Fitting a nanobody to a Rhodococcus CSD protein

The site on this CSD domain-containing protein from Rhodococcus mixes exposed aromatic rings with acidic loops and arginines. A binder has to cover the greasy parts while giving nearby charges and backbone groups partners to replace the water it displaces. All structures and binding effects here are computed, not measured.

The target: MPPRIGTPASGVVTTWNDDEGWGIIDSADTPGGCWTFYSALHPDEVINAQPGDSFSIGGGIRGLDVGEQVDFEWESVIDQDGYKFRAIKVRPRREIPPWRVERISS

The starting nanobody, our first lead: EVQLVESGGGLVQAGGSLRLSCAASGSVSNIRVMGWYRQAPGKQRVVVASISSGGITDYSNSVKGRFTISRDNAKNTVYLQMNSLKPEDTAVYYCWLLDDGDTYYWGQGTQVTVSS

The two are predicted to dock like this:
Amino acid sequence: MPPRIGTPASGVVTTWNDDEGWGIIDSADTPGGCWTFYSALHPDEVINAQPGDSFSIGGGIRGLDVGEQVDFEWESVIDQDGYKFRAIKVRPRREIPPWRVERISS
Amino acid sequence: EVQLVESGGGLVQAGGSLRLSCAASGSVSNIRVMGWYRQAPGKQRVVVASISSGGITDYSNSVKGRFTISRDNAKNTVYLQMNSLKPEDTAVYYCWLLDDGDTYYWGQGTQVTVSS
């Protein structure tokens, strides 16, 4: 279990800027919107990486689609570009292609 | 392919500062996002800070106000200025990037140790 400590919720993506990697999730649990960034889409497989390992990771989640439903974990923030909530992890409810992880030896 | 070279880690006393650097080299195309994760012993890997090509930043609550992320797009390099360091900041810090081909690359990590 890749433990990210956040409050779970579900919501709908209302904004996604693909070039800059940020967006907003609408949820009753995060009134006013929840800020999200590419960092919340990372594959869990690298959580157990050892020091000295490098990875190339393809497949999986490329970004979010406006209008799609997601499950996410959030935390309160004082101010993230005008938002009071930020997402720690986001998982779309669509089928996710497998992550393709290649270890790069050093 | 893409290689990430991290530097700047080390041992520092609480209240001190360190500056981490991470340069991407190889077959590097447009880099959309660069950032840092950290993993302390016995703990999960957690987000520290991220920055887009246009300068949009995202910080975890635990470091906001103390750490500053920046990037030099011409050098494909990301920096993490870490001020007011605390023992709980002790961890291996990992550089990562997302290219415009939607591939993530993760570095080998650099150790930061903050003594009390």
């Amino acid at each position: 279990m890749p433990p990210r400590i956040g409050t779970p919720a579900s919501g709908v993506v209302t904004t996604w800027n693909d070039d800059e990697g940020w967006g907003i999730i609408d949820s009753a649990d995060t009134p006013g919107g929840c800020w999200t960034f590419y960092s919340a889409l990372h594959p869990d497989e690298v959580i157990n990486a050892q020091p000295g390992d490098s990875f190339s990771i393809g497949g999986g989640i490329r970004g979010l689609d406006v209008g799609e439903q997601v499950d996410f974990e959030w935390e309160s923030v004082i101010d993230q570009d005008g938002y009071k909530f930020r997402a720690i992890k986001v998982r779309p409810r669509r089928e996710i292609p497998p992550w393709r992880v290649e270890r790069i030896s050093s | 392919e893409v290689q990430l070279v991290e530097s700047g880690g080390g041992l520092v006393q609480a209240g001190g500062s360190l500056r981490l650097s991470c340069a991407a080299s190889g077959s590097v195309s447009n880099i959309r996002v660069m950032g840092w994760y950290r993993q302390a012993p016995g703990k999960q890997r957690v987000v520290v800070a991220s920055i887009s090509s246009g300068g949009i930043t995202d910080y975890s609550n635990s470091v906001k106000g103390r750490f500053t992320i920046s990037r030099d797009n011409a050098k494909n390099t990301v920096y993490l200025q870490m001020n007011s360091l605390k023992p709980e900041d002790t961890a291996v810090y990992y550089c990562w990037l997302l290219d415009d081909g939607d591939t993530y690359y993760w570095g080998q990590g650099t150790q930061v140790t903050v003594s009390s």

Numbering runs sequentially along each chain, with no antibody scheme. Every edit is made to the nanobody and judged against the current lead.

S50R with Y59W is expected to lower affinity sharply. In the lead's CDR2, Ser50 rests against the target's Phe37, and the backbone of Tyr59 hydrogen-bonds to the target's Arg86. The variant has no reliable pose. Crowding is plausible, but neither edit can be singled out.

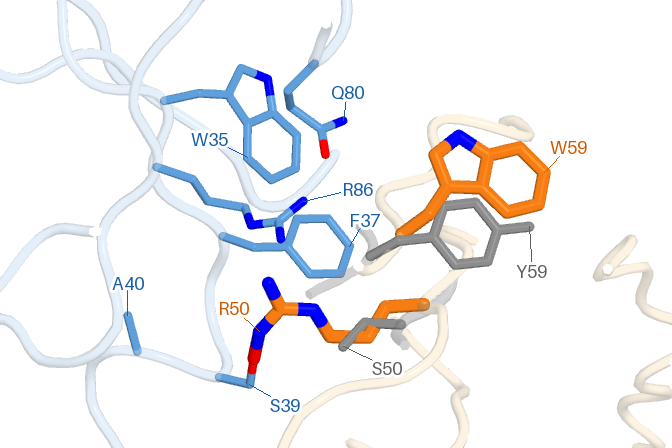
S50R and Y59W near the target's Phe37 and Arg86, with old side chains gray, new ones orange and target residues blue. In every panel, a dashed line is a polar contact in that particular model; the text goes by what most predictions agree on, which may be fewer bonds.

D58Y yields a binder predicted to grip less firmly. Asp58 in CDR2 hydrogen-bonds to the target's Trp35 and Ser39 and forms a salt bridge with its Arg86. Tyrosine still lies against Trp35 and Arg86, but its neutral ring apparently cannot make up for those polar bonds.

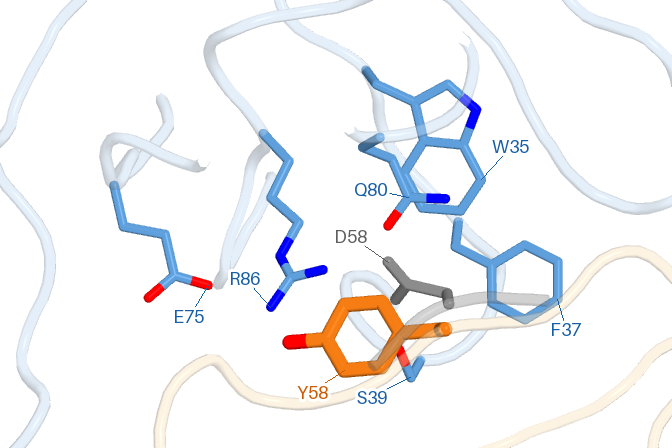
D58Y beside the target's Trp35, Ser39 and Arg86.

T103S registers as a likely no-op for predicted affinity. This CDR3 threonine only grazes the target's Ser56 and Ile57, and serine still grazes Ile57, so the missing methyl group seems to have done little.

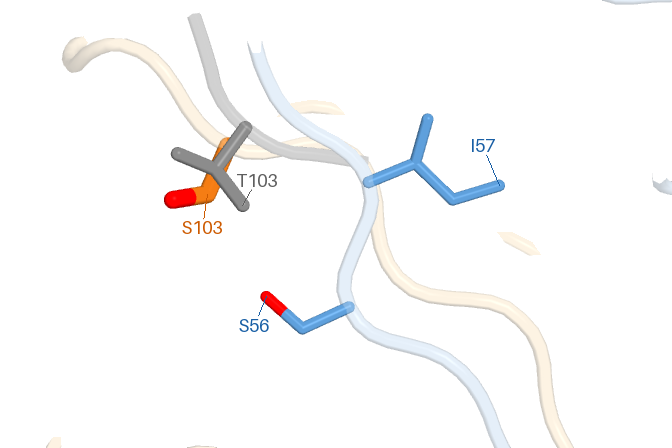
T103S next to the target's Ser56 and Ile57.

With L98D and Y105R in CDR3, predicted affinity rises, and this variant becomes the current lead. Asp98 lies against the target's Tyr38, as leucine did, while Arg105 only brushes the target's Ser56, where tyrosine made firmer contact. The binder's framework gains contacts with the target's Val46, Ile47 and Ala49. The interface may have settled differently, but neither edit can take the credit alone.

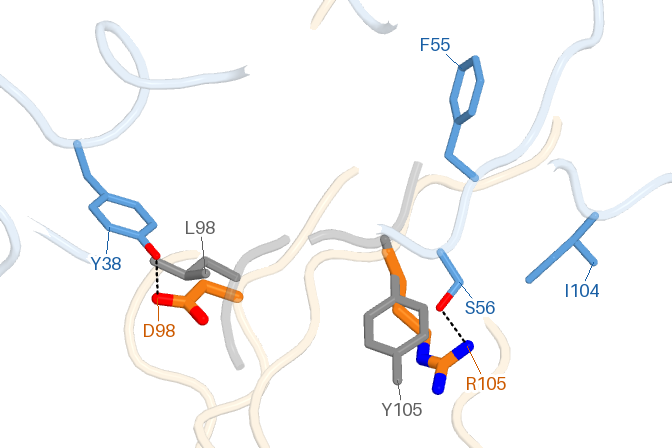
L98D and Y105R with the target's Tyr38, Phe55, Ser56 and Ile104.

R32K with R105Y probably makes no difference to modelled binding. In CDR1, lysine keeps arginine's salt bridge to the target's Asp18, though it drops hydrogen bonds to the target's Tyr38 and Arg62. Tyr105 regains its contact with the target's Ser56. Keeping a positive charge at 32 may be enough in this setting.

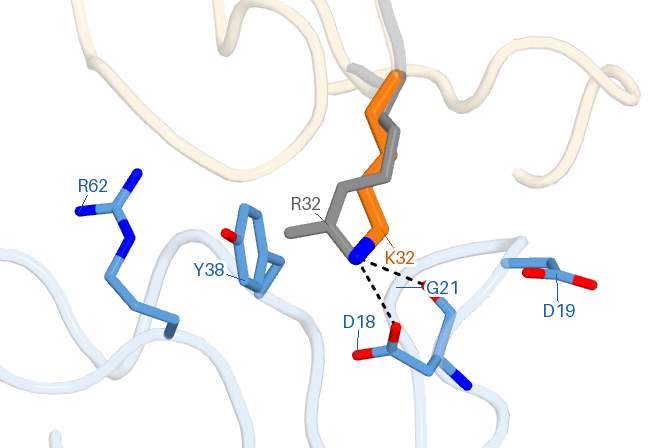
R32K near the target's Asp18, Asp19, Tyr38 and Arg62.

S53K is expected to leave affinity intact. Ser53 in CDR2 skims the target's Asp19 and Glu20. Lysine might seem a natural partner for those acids, but it only grazes Glu20 and forms no salt bridge.

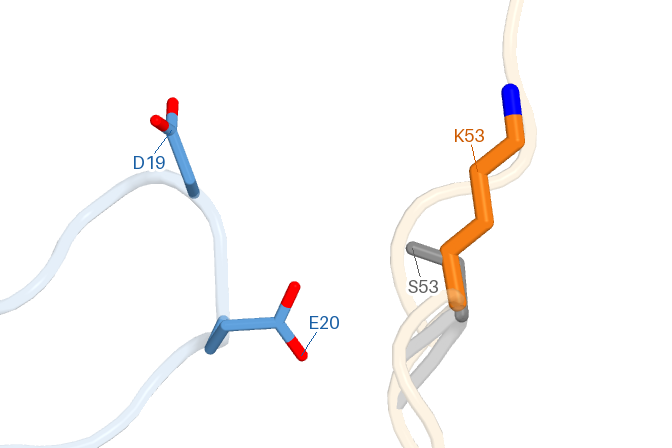
S53K beside the target's Asp19 and Glu20.

Y59S with R105N gives a binder predicted to hold just as firmly. Ser59 keeps the hydrogen bond to the target's Arg86, which comes from the binder's backbone and needs no ring. Asn105, like arginine, makes only glancing contact with the target's Phe55 and Ser56.

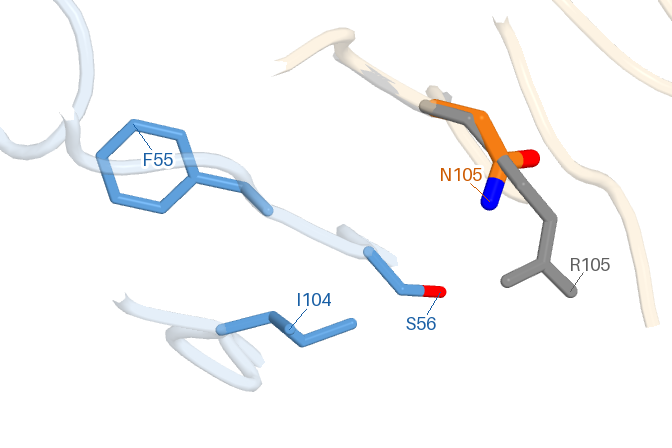
R105N near the target's Phe55, Ser56 and Ile104.

V33L comes up as a predicted affinity gain and becomes the current lead, keeping Asp98 and Arg105. In CDR1, Val33 rested on the target's Phe37, while leucine reaches its Gly21 and Tyr38 as well. The longer hydrophobic side chain probably covers this aromatic patch more fully. The binder's Asp100 also gains a salt bridge to the target's Arg62.

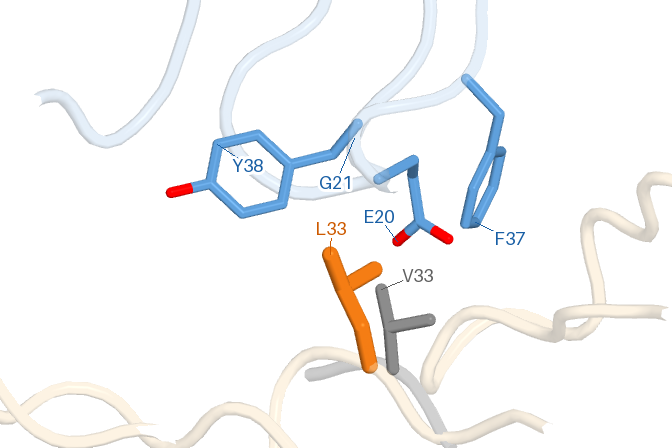
V33L among the target's Gly21, Phe37 and Tyr38.

With R32Y, predicted affinity falls steeply. Arg32 forms a salt bridge with the target's Asp18 and hydrogen-bonds to the backbone of its Asp18 and Arg62. Tyrosine would remove a like-charge pairing with Arg62, but it cannot supply the salt bridge, which may be why no dependable pose emerges.

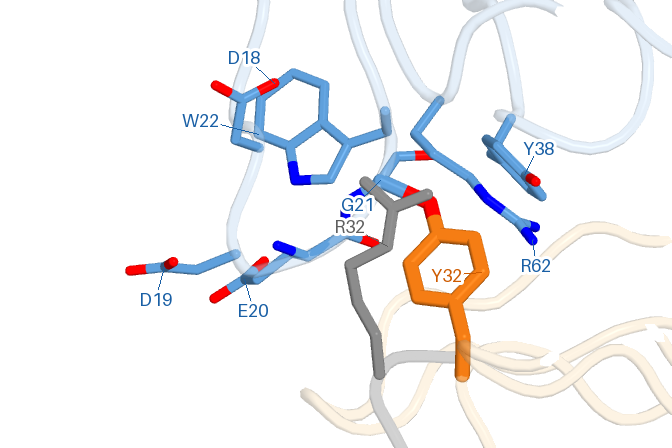
R32Y near the target's Asp18, Asp19 and Arg62.

S50Y with D100W probably impairs binding severely in the model. Large rings replace both the small serine against the target's Phe37 and the CDR3 aspartate paired with its Arg62. With no trustworthy pose, crowding and the lost charge both remain possible causes.

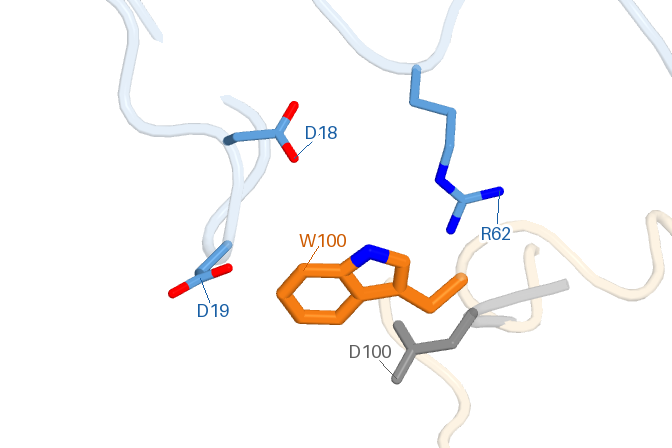
D100W near the target's Asp18, Asp19 and Arg62, with the variant laid onto the lead's pose.

Y59F with D98P is expected to cut affinity drastically. Tyr59 bonds to the target's Arg86 through its backbone, and Asp98 now only brushes the target's Arg62. The variant has no reliable pose. Since serine was tolerated at 59, proline distorting CDR3 is the likelier cause, though it is not tested alone.

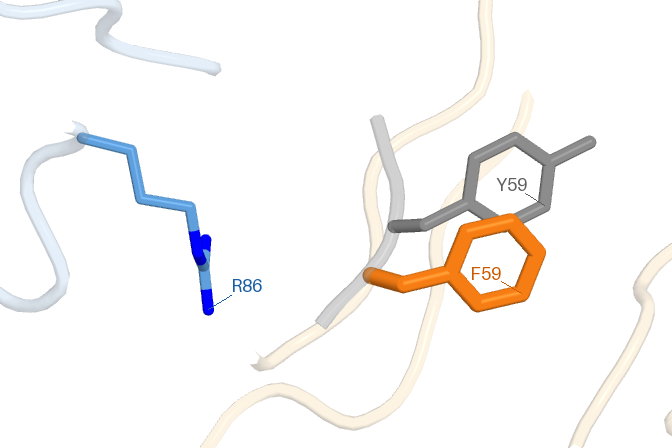
Y59F beside the target's Arg86.

D98E yields a binder predicted to grip far less firmly. Where aspartate skimmed the target's Arg62, glutamate reaches its Tyr38 and makes a hydrogen bond. But the pose shifts, and the binder's Arg32 loses its hold on the target's Asp18 and Asp19. The new bond seems to come at the price of more valuable ones.

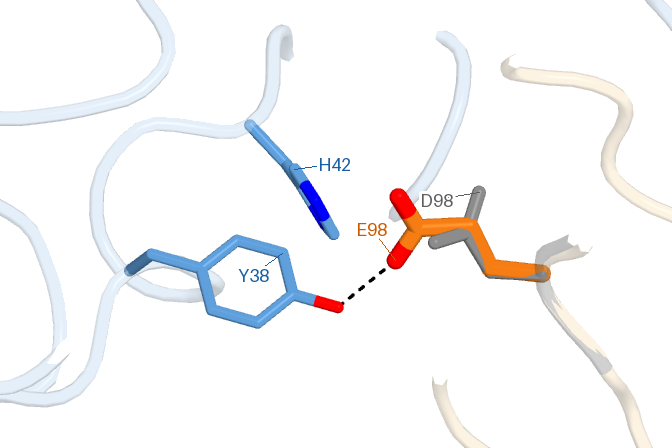
D98E near the target's Tyr38 and His42, with the old binder laid onto the new pose.

S50V with W96L is flagged as a large predicted loss. Val50 still meets the target's Phe37. In CDR3, however, Trp96 covered the target's Ser39 and His42, and leucine hardly reaches His42. Losing that broad ring could matter, as could the branching at 50.

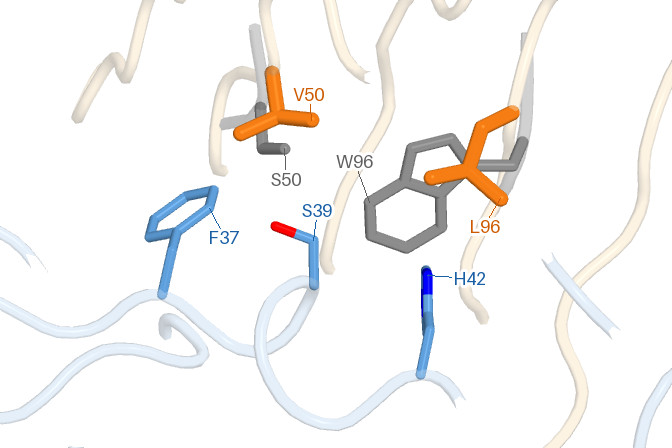
S50V and W96L with the target's Phe37, Ser39 and His42.

For R32K with S52T, computed affinity drops a long way. Thr52 in CDR2 keeps serine's hydrogen bond to the target's Glu20, but the binder's Gly54 loses its own. Lys32 also fails to bridge to the target's Asp18, which it managed in the earlier variant. The extra methyl at 52 may unsettle the loops, or lysine may suit this lead less well.

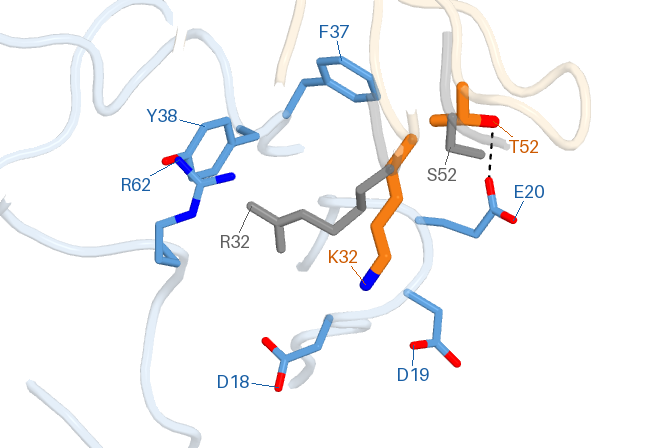
R32K and S52T near the target's Asp18, Asp19, Glu20 and Phe37.

I56M probably weakens modelled binding. Ile56 in CDR2 nestles against the target's Glu20, Trp22 and Trp35. Methionine keeps the tryptophans but trades Glu20 for the target's Asp81, suggesting that a compact, branched side chain fits here better than a long, flexible one.

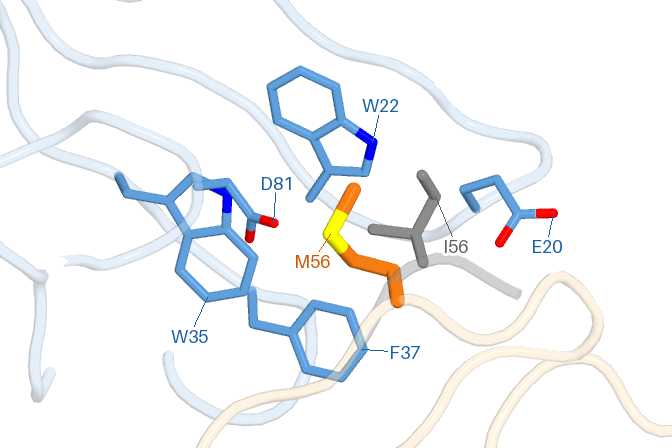
I56M among the target's Glu20, Trp22, Trp35 and Asp81.

G55A is expected to reduce affinity greatly. Gly55 only skims the target's Glu20 and alanine makes no steady contact, so local contacts do not explain the result. This part of CDR2 may need a backbone shape that only glycine adopts easily.

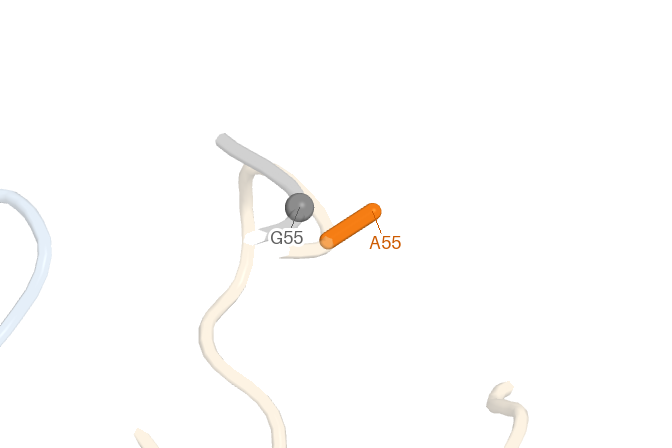
G55A, with no target residue close enough to be drawn.

S50L produces a binder predicted to hold far more weakly. Leucine still touches the target's Phe37, but the binder's Arg32 loses its salt bridge to the target's Asp18. Here position 50 changes alone, and the result agrees with the paired edits to arginine, tyrosine and valine: extra bulk seems to disturb the fit.

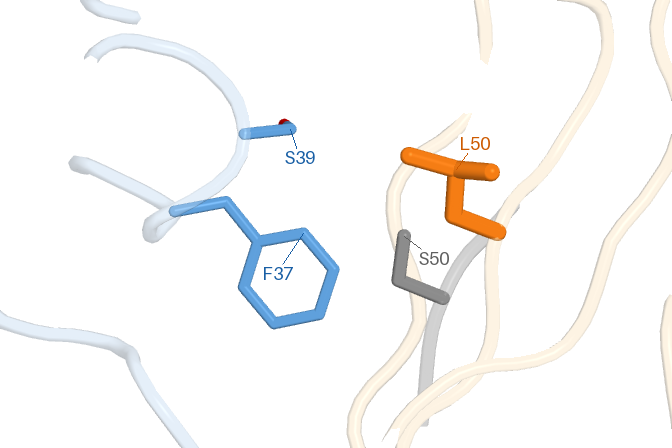
S50L beside the target's Phe37 and Ser39.

The best design carries V33L, L98D and Y105R. It is predicted to bind far better than the starting nanobody, and its interface is modelled with confidence.

Its sequence: EVQLVESGGGLVQAGGSLRLSCAASGSVSNIRLMGWYRQAPGKQRVVVASISSGGITDYSNSVKGRFTISRDNAKNTVYLQMNSLKPEDTAVYYCWLDDDGDTYRWGQGTQVTVSS

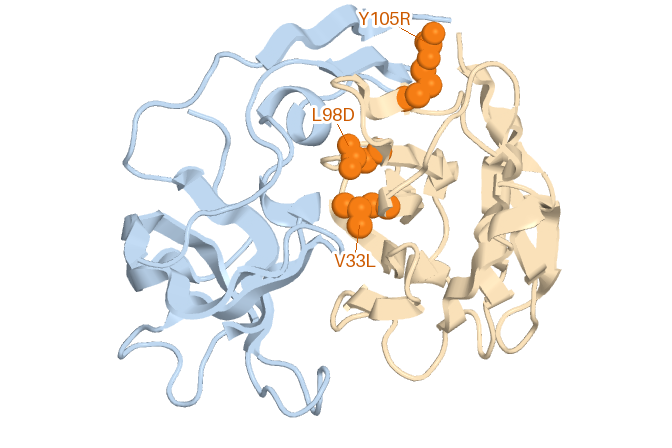
The final complex, with the target pale blue, the binder pale orange and side chains that differ from the start as orange spheres.

The predictions favor a binder that covers the target's aromatic rings with carefully sized side chains: leucine at 33 over Phe37 and Tyr38, isoleucine at 56 against Trp22 and Trp35, and a small serine at 50 beside Phe37. They also favor matched charges, with the binder's Arg32 facing the target's Asp18 and its Asp58 facing Arg86. Less firmly, because these positions change only in pairs, they support Asp100 opposite the target's Arg62, Ser52 at its Glu20 and Trp96 over its His42. The binder's Tyr104 and Trp106 add backbone bonds to the target's Ile57 and Phe55, though neither is varied.

Binder positions 53, 103 and 105 look forgiving, while 98 does best with a short aspartate and 55 with glycine. The predictions argue against bulk at 50, aromatic rings in place of the charges at 32 and 58, and any new contact that pulls the binder away from the target's Asp18 loop.